The target was a GDSL-type esterase/lipase family protein from Providencia hangzhouensis.

Target sequence: MVNRGINGDTTIGVIDRLSSITSMQPTKIFIMLGVNDIMTGKTVEDTYNNYIEIIKTLKSKGFDIYVQSTLLADHFKADNSKIIELNSKLVNFCKENNITYIDLNSGLTINEKLRGDLTIDGIHLNNKGYDIWKSEINKILNNK

Starting minibinder: MEEEEEFDPIIEEASPKGSLIIGLIRRRGDTVTLVREIVENPEDPEEIERALRRLEERMRRAAR

Structure prediction before any mutation:
């Protein structure tokens, strides 16, 4: 019998791949998804719906979920206006469900674009970018 | 016991072709430590398991 509560293609693939990671029995999972959906032409609505199904599935297994804002990019295939719209939906979902949302874009972007000195290819952080990421995570965990 | 450590996983998309960045995060006092790996074939559970073992070893080294 097919489970009709999980929709989408790339986010369902992520759920199938997570079993090895969740077998570690973590208490917290830090997740950032969505840029690949946007870069391959998925709508914000479909990306969001699939994203929240992943979050709900992980929550139902007892994990404490920390949603990291989908990073803005500096890449012609990445529509930053769609990423901003996605993040707005994710912020609202997290507020409604008492899920911690971590805004990484305030520290990693300038002029609504990923800072060029923080990235390898306009999408992925280099070591300098991850150093800033660690600082942002520390602020969130200290300020709770 | 002061040698027991808890690690929380980080899961990020690495490419449109389905690669993942997986990482481990640990906070001890005011210090946040992160180690991460790119997993090219995350549909292979053995590849994920080997990456997790490497991440644990690297976390111990980074914490020293």
């Amino acid at each position: 019998m097919v489970n009709r509560g999980i929709n989408g293609d790339t986010t369902i693939g992520v759920i199938d791949r997570l079993s090895s990671i969740t077998s570690m029995q973590p208490t917290k999972i830090f997740i950032m998804l969505g840029v690949n959906d946007i870069m391959t032409g998925k709508t914000v609505e479909d990306t969001y719906n699939n994203y929240i199904e992943i979050i709900k599935t992980l929550k139902s297994k007892g994990f404490d979920i920390y949603v990291q804002s989908t990073l803005l990019a500096d890449h012609f295939k990445a529509d930053n206006s769609k990423i901003i719209e996605l993040n707005s939906k994710l912020v609202n979902f997290c507020k409604e469900n008492n899920i911690t949302y971590i805004d990484l874009n305030s520290g990693l972007t300038i002029n609504e674009k990923l800072r060029g000195d923080l990235t390898i290819d306009g999408i992925h952080l280099n070591n300098k970018g991850y150093d800033i990421w660690k600082s942002e995570i520390n602020k969130i965990l200290n300020n709770k | 016991m002061e040698e027991e450590e808890e690690f929380d996983p980080i899961i990020e998309e690495a490419s449109p072709k389905g690669s993942l960045i997986i990482g481990l995060i640990r906070r001890r006092g005011d210090t946040v430590t992160l180690v991460r790996e790119i997993v090219e074939n995350p549909e292979d559970p053995e590849e994920i398991e080997r990456a997790l073992r490497r991440l644990e070893e690297r976390m111990r080294r980074a914490a020293r």

All structures and binding outcomes here were computed, not measured.

The first candidate was I21P, on the binder's second strand, where the isoleucine only grazed the target's H124 and Y130. After I21P, predicted affinity was lower, and the starting design remained the baseline. No reliable pose emerged. Proline lacks a backbone NH, so it may have disrupted the strand.

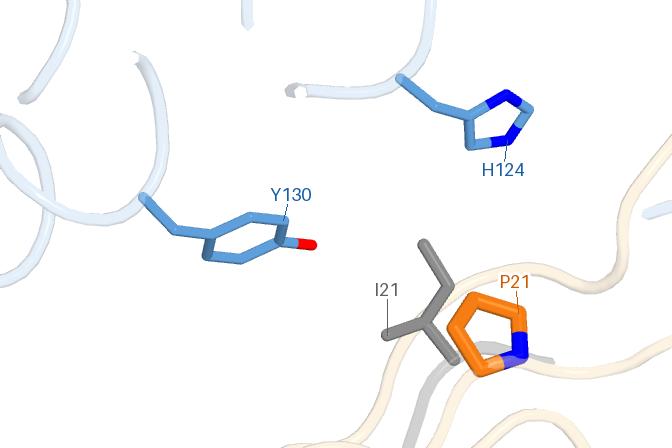
I21P near target H124 and Y130, with the old side chain gray, the new one orange and target residues blue. Dashes in these pictures mark polar contacts in a single prediction; the discussion ignores those that don't recur across predictions.

Next came R27K, on the same strand. The arginine hydrogen-bonded to the target's N138, N142 and L141 backbone, and packed against L141. The predicted effect on binding was an improvement, so this became the baseline. Lysine kept everything but the bond to L141, while binder D8 gained a salt bridge to target K28. Perhaps the shorter side chain let the binder settle differently.

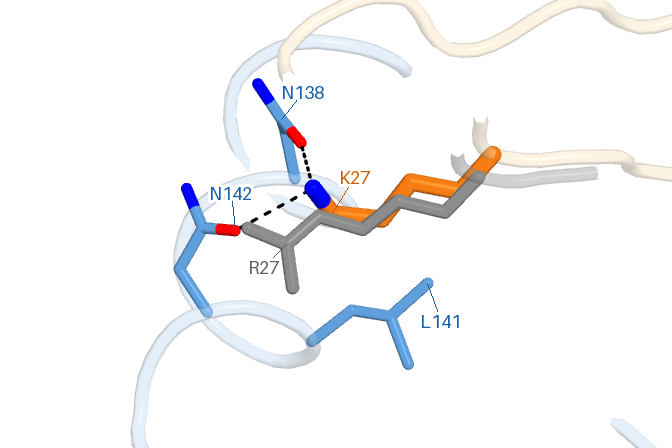
R27K beside target N138, L141 and N142.

In E2S/P9L, the binder's E2 had no lasting contact, while P9, on the first strand, rested against target I21, P26 and I29 and paired with the F30 backbone. The binder was predicted to bind more loosely, and the pair was dropped. Leucine kept those contacts and added backbone pairing with target K28, but binder D8 lost its salt bridge. Neither replacement could be blamed individually.

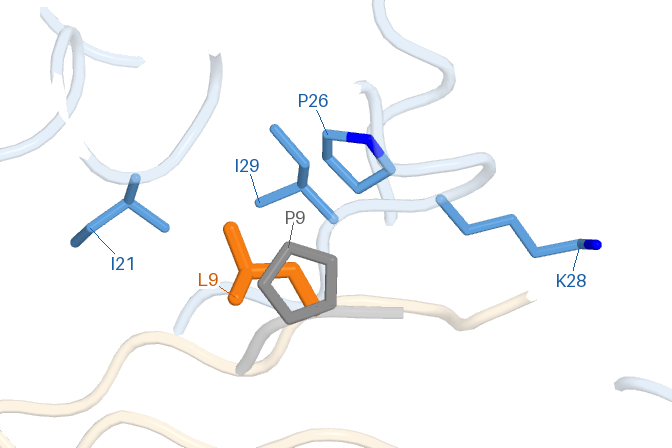
P9L among target I21, P26, K28 and I29.

D8F/E13P changed both ends of that strand. D8 lay against target K28 and F30, forming the salt bridge. E13 paired with the target's M32 backbone, touched L33 and N36, and hydrogen-bonded to the backbone of G34, V35 and N36. Predicted binding deteriorated against the baseline. The phenylalanine additionally reached target L141, but the proline merely brushed L33. Losing the glutamate's hydrogen bonds seemed the likelier cost.

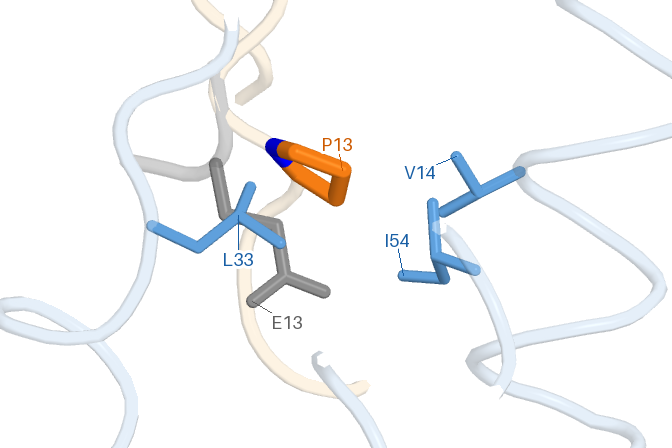
E13P with target V14, L33 and I54, the old binder laid onto the new pose.

Then came P16K/V32Q. The binder's loop residue P16 skimmed target M39 and I123, and V32, on the third strand, packed against K134 and N138. Predicted affinity was far lower, with no dependable pose. Freeing a rigid loop or making a packing residue polar could each have been responsible.

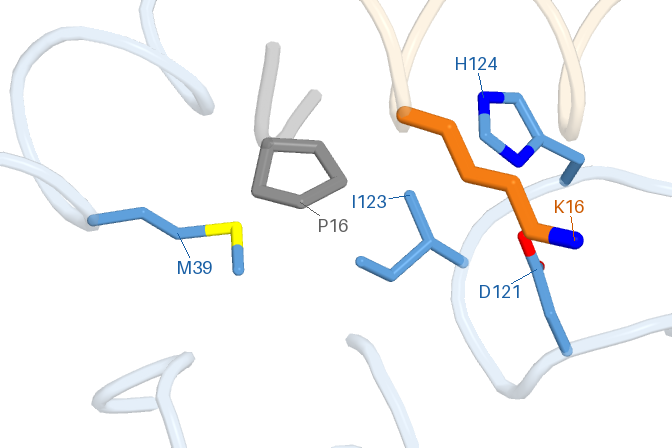
P16K near target M39, D121, I123 and H124, the variant laid onto the earlier design's pose.

D8F returned in D8F/S15Y. D8 still held target K28 and F30, while the loop residue S15 hydrogen-bonded to N36 and, through its backbone, to H124. The computed effect was an improvement, and both replacements entered the baseline. F8 lay across target K28, F30 and L141; Y15 kept the backbone bond and packed against M39 and I123. Covering these largely nonpolar patches probably outweighed the lost polar contacts, though the credit could not be divided.

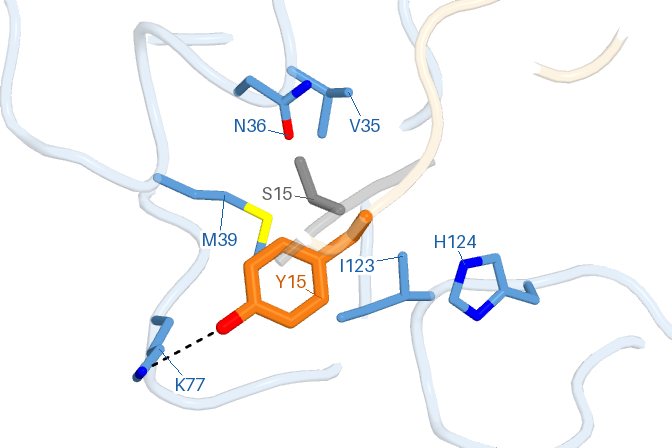
S15Y with target V35, N36, M39, K77, I123 and H124.

In G18M/I22K, the binder's loop glycine lay just within reach of target N36, and I22, on the second strand, leaned on target I21. The binder was expected to bind far more loosely, and no credible pose was found. The loop may have needed glycine's flexibility, or the lysine may have put a charge in greasy surroundings.

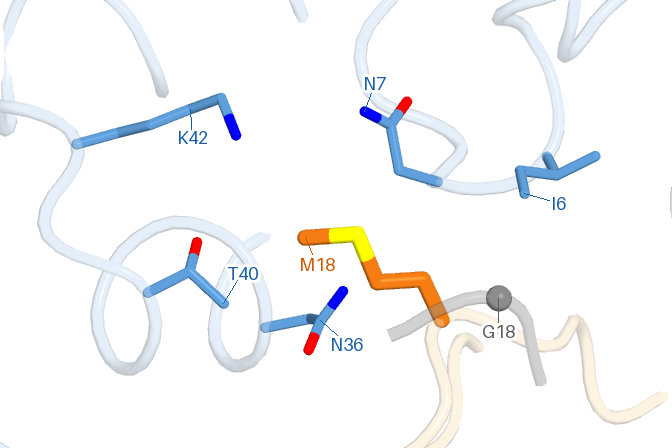
G18M near target I6, N7, N36, T40 and K42.

I11L/P16H followed. The binder's I11 packed against target L18, I21 and I29 and paired with the F30 and M32 backbone, while P16 hardly touched N36. Modelled binding deteriorated. Leucine kept the pairing and exchanged target I29 for I31, and histidine only grazed H124. The contacts did not explain the decline.

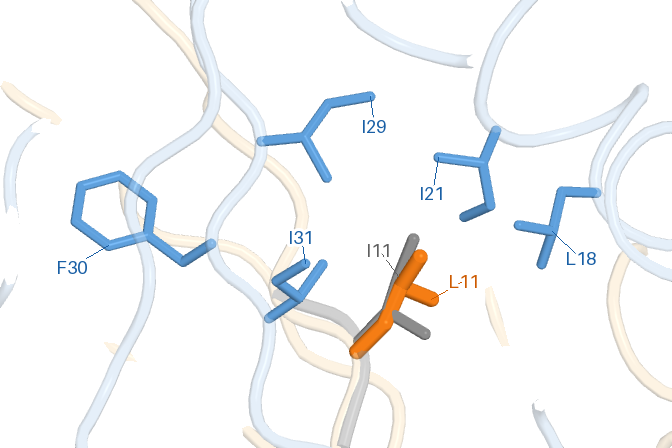
I11L among target L18, I21, I29, F30 and I31.

F7Y/E12M stayed on the first strand. F7 brushed target M24 and P26; E12 touched M32 and hydrogen-bonded to Q68. Predicted affinity was higher, making this the baseline. Tyrosine made little contact, whereas methionine gave up the hydrogen bond and packed against target M32 and W133. An uncharged chain plausibly suited those hydrophobic neighbors, although it was not tested alone.

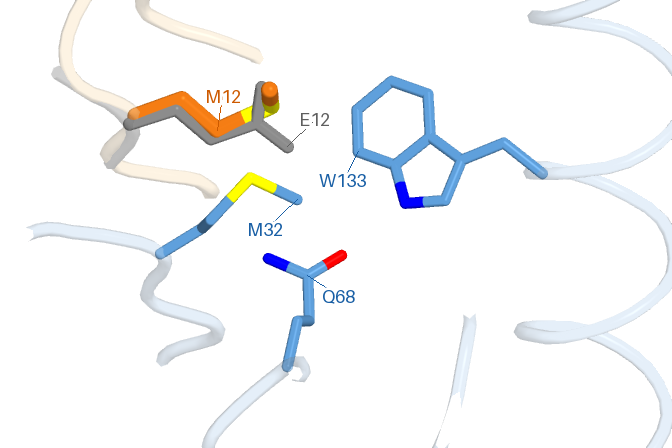
E12M beside target M32, Q68 and W133.

L20R/L52R replaced two binder leucines: L20, on the second strand, grazed target V14 and R17, and L52, in the helix, rested on S20, I21 and M24. The predicted effect was a large reduction in binding, without a trustworthy pose. Two positive charges probably sat badly on this partly hydrophobic surface, close to the target's R17.

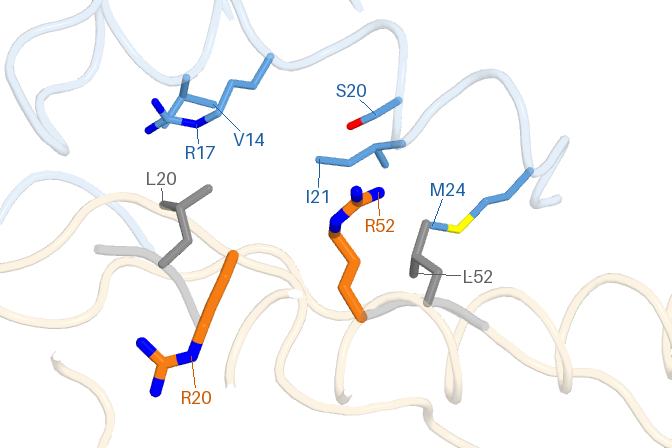
L20R and L52R with target V14, R17, S20, I21 and M24.

In M12W/E43W, the binder's M12 lay against target M32 and W133, and the loop residue E43 scarcely reached R17. The binder was predicted to bind more loosely. W12 added target L71 and L125 to the methionine's partners, while W43 only skimmed I6 and R17. The extra contact brought no net benefit, perhaps because the rings were too bulky.

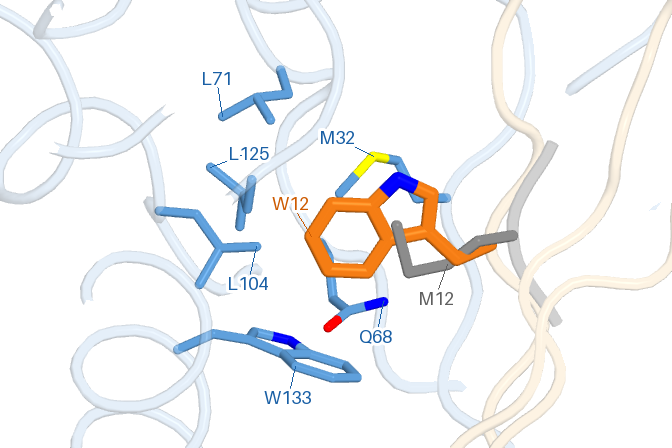
M12W among target M32, Q68, L71, L104, L125 and W133.

E13D/D30K came next. The binder's E13 held the backbone of target M32 and G34 through N36, near the like-charged D37, and the loop residue D30 bonded through its backbone to N142. Predicted binding held about steady, so the baseline stood. Aspartate kept the backbone bonds, apparently serving as well as glutamate. K30 added packing on target N142, but binder K27 lost its bond to that residue.

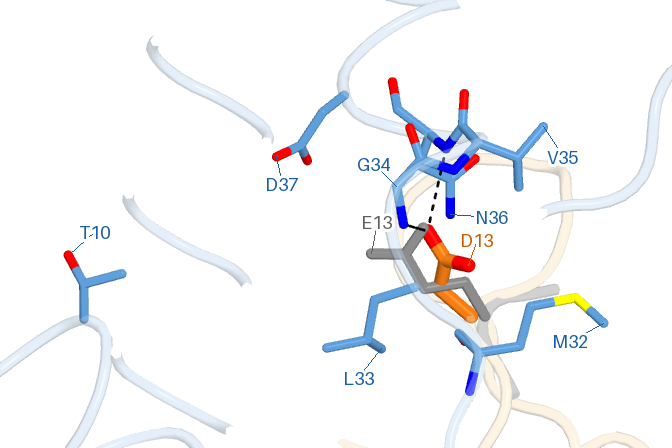
E13D with target T10 and M32 through D37.

E13D/D30E started from those same contacts with the target's M32 to N36 stretch and N142. Predicted affinity was about the same, and the baseline again stayed. D13 behaved as before, and E30 both bonded to and packed against target N142. Binder position 30 seemed indifferent to charge, plausibly because its hydrogen bond came from the backbone.

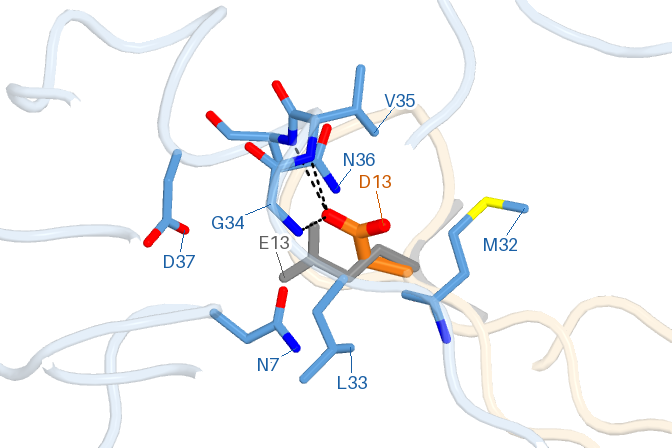
E13D with target N7 and M32 through D37.

In F8K/I48L, the binder's F8 covered target K28, F30 and L141, and I48, in the helix, touched R17. The computed effect on binding was a reduction. K8 lost target L141, and L48 shifted to S20 and I21. Trading a ring for a positive charge beside the target's K28 was a plausible cause, though not an isolated one.

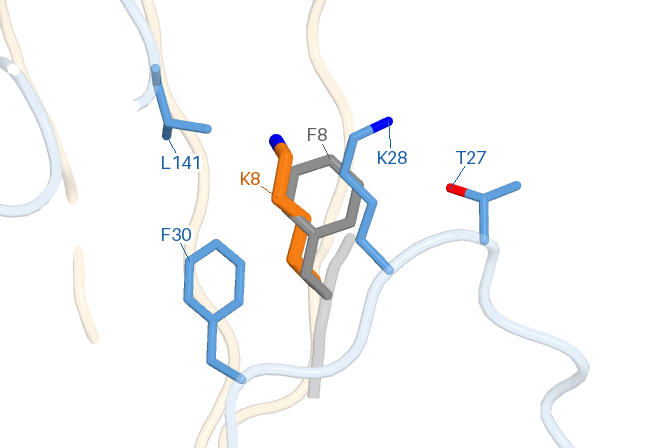
F8K beside target T27, K28, F30 and L141.

For I10W/E43H, the binder's first-strand I10 sat against target F30 and W133, while E43 barely met R17. The binder was expected to bind more loosely. Tryptophan added target Y130 and a hydrogen bond to Q68, and histidine packed on R17. However, binder P9 lost target I29 and binder M12 lost W133, suggesting that the large ring displaced its neighbors.

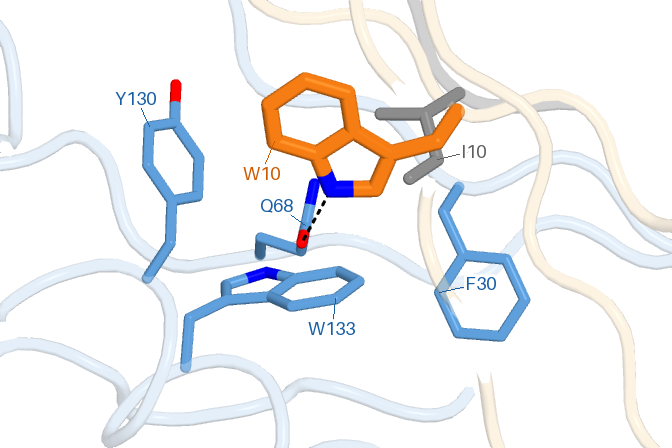
I10W among target F30, Q68, Y130 and W133.

P9L reappeared in P9L/I10M. P9 touched target I21, M24, P26 and I29 and paired with the F30 backbone; I10 lay on F30 and W133. Predicted binding improved, and both were carried forward. L9 packed against target L18, S19, P26 and I29, and its backbone, now with an NH, also paired with K28. M10 kept the isoleucine's partners, and binder E6 gained a salt bridge to target K28, though binder M12 lost W133. Since P9L had fared worse with E2S, any benefit from it apparently depended on context.

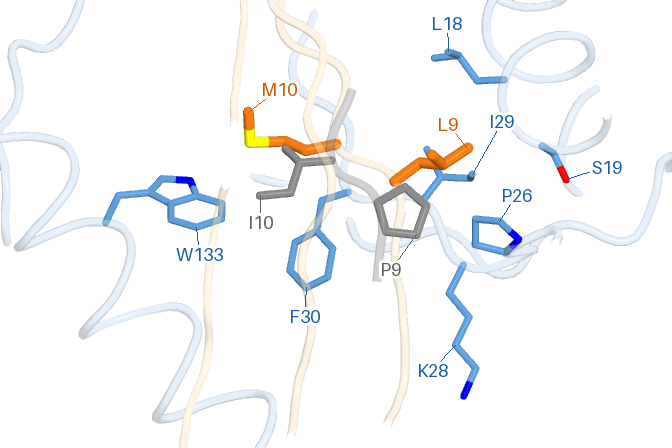
P9L and I10M with target L18, S19, P26, K28, I29, F30 and W133.

E13P/V32Q combined two earlier replacements. The binder's E13 still gripped the target backbone at M32 and G34 through N36, and V32 rested on K134 and N138. Predicted affinity was lower, leaving the baseline unchanged. Proline touched target M32 and V35 without any hydrogen bonds, while glutamine moved to L141 and bonded to N142. As before, the missing bonds at binder position 13 were a likely cause.

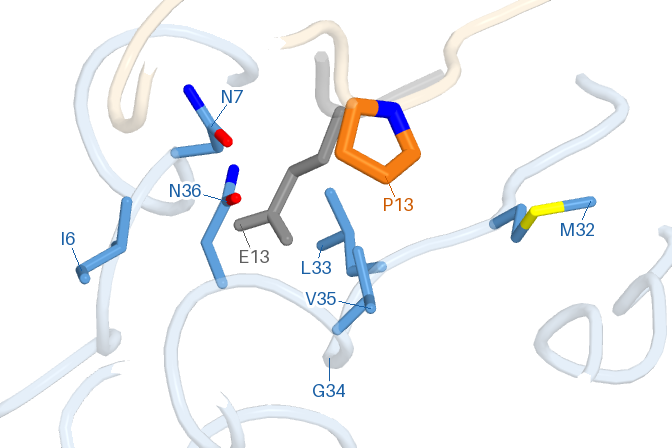
E13P with target I6, N7 and M32 through N36.

The best design therefore carried F7Y/D8F/P9L/I10M/E12M/S15Y/R27K. It had a confidently modelled interface and was predicted to bind far better than the start.

Final sequence: MEEEEEYFLMIMEAYPKGSLIIGLIRKRGDTVTLVREIVENPEDPEEIERALRRLEERMRRAAR

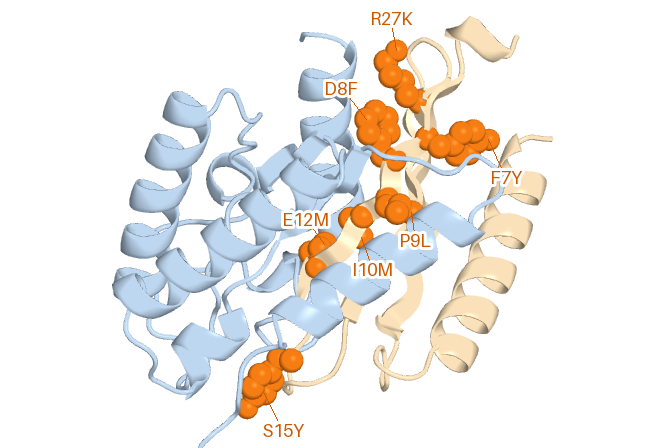
The final complex, with the target pale blue, the binder pale orange and side chains that differ from the start as orange spheres.

Overall, the predictions favored a binder strand paired with the target's K28, F30 and M32 backbone and lined with hydrophobic side chains: an aromatic at binder position 8 against target F30 and L141, and medium-sized chains at 9 through 12. They favored an acid at binder position 13 to hold the target's G34 to N36 backbone, tyrosine at 15 against M39 and I123, and lysine at 27 beside N142. Nonpolar binder residues 22, 48 and 52 covered the target's helix around L18, while 25, 32 and 34 lay along the helix bearing W133.

The predictions disfavored binder proline at 13 or 21 and, with the caution that these came in pairs, tryptophan at 10 or 12, replacing P16, G18 or V32, and positive charges at 8, 20, 22 or 52.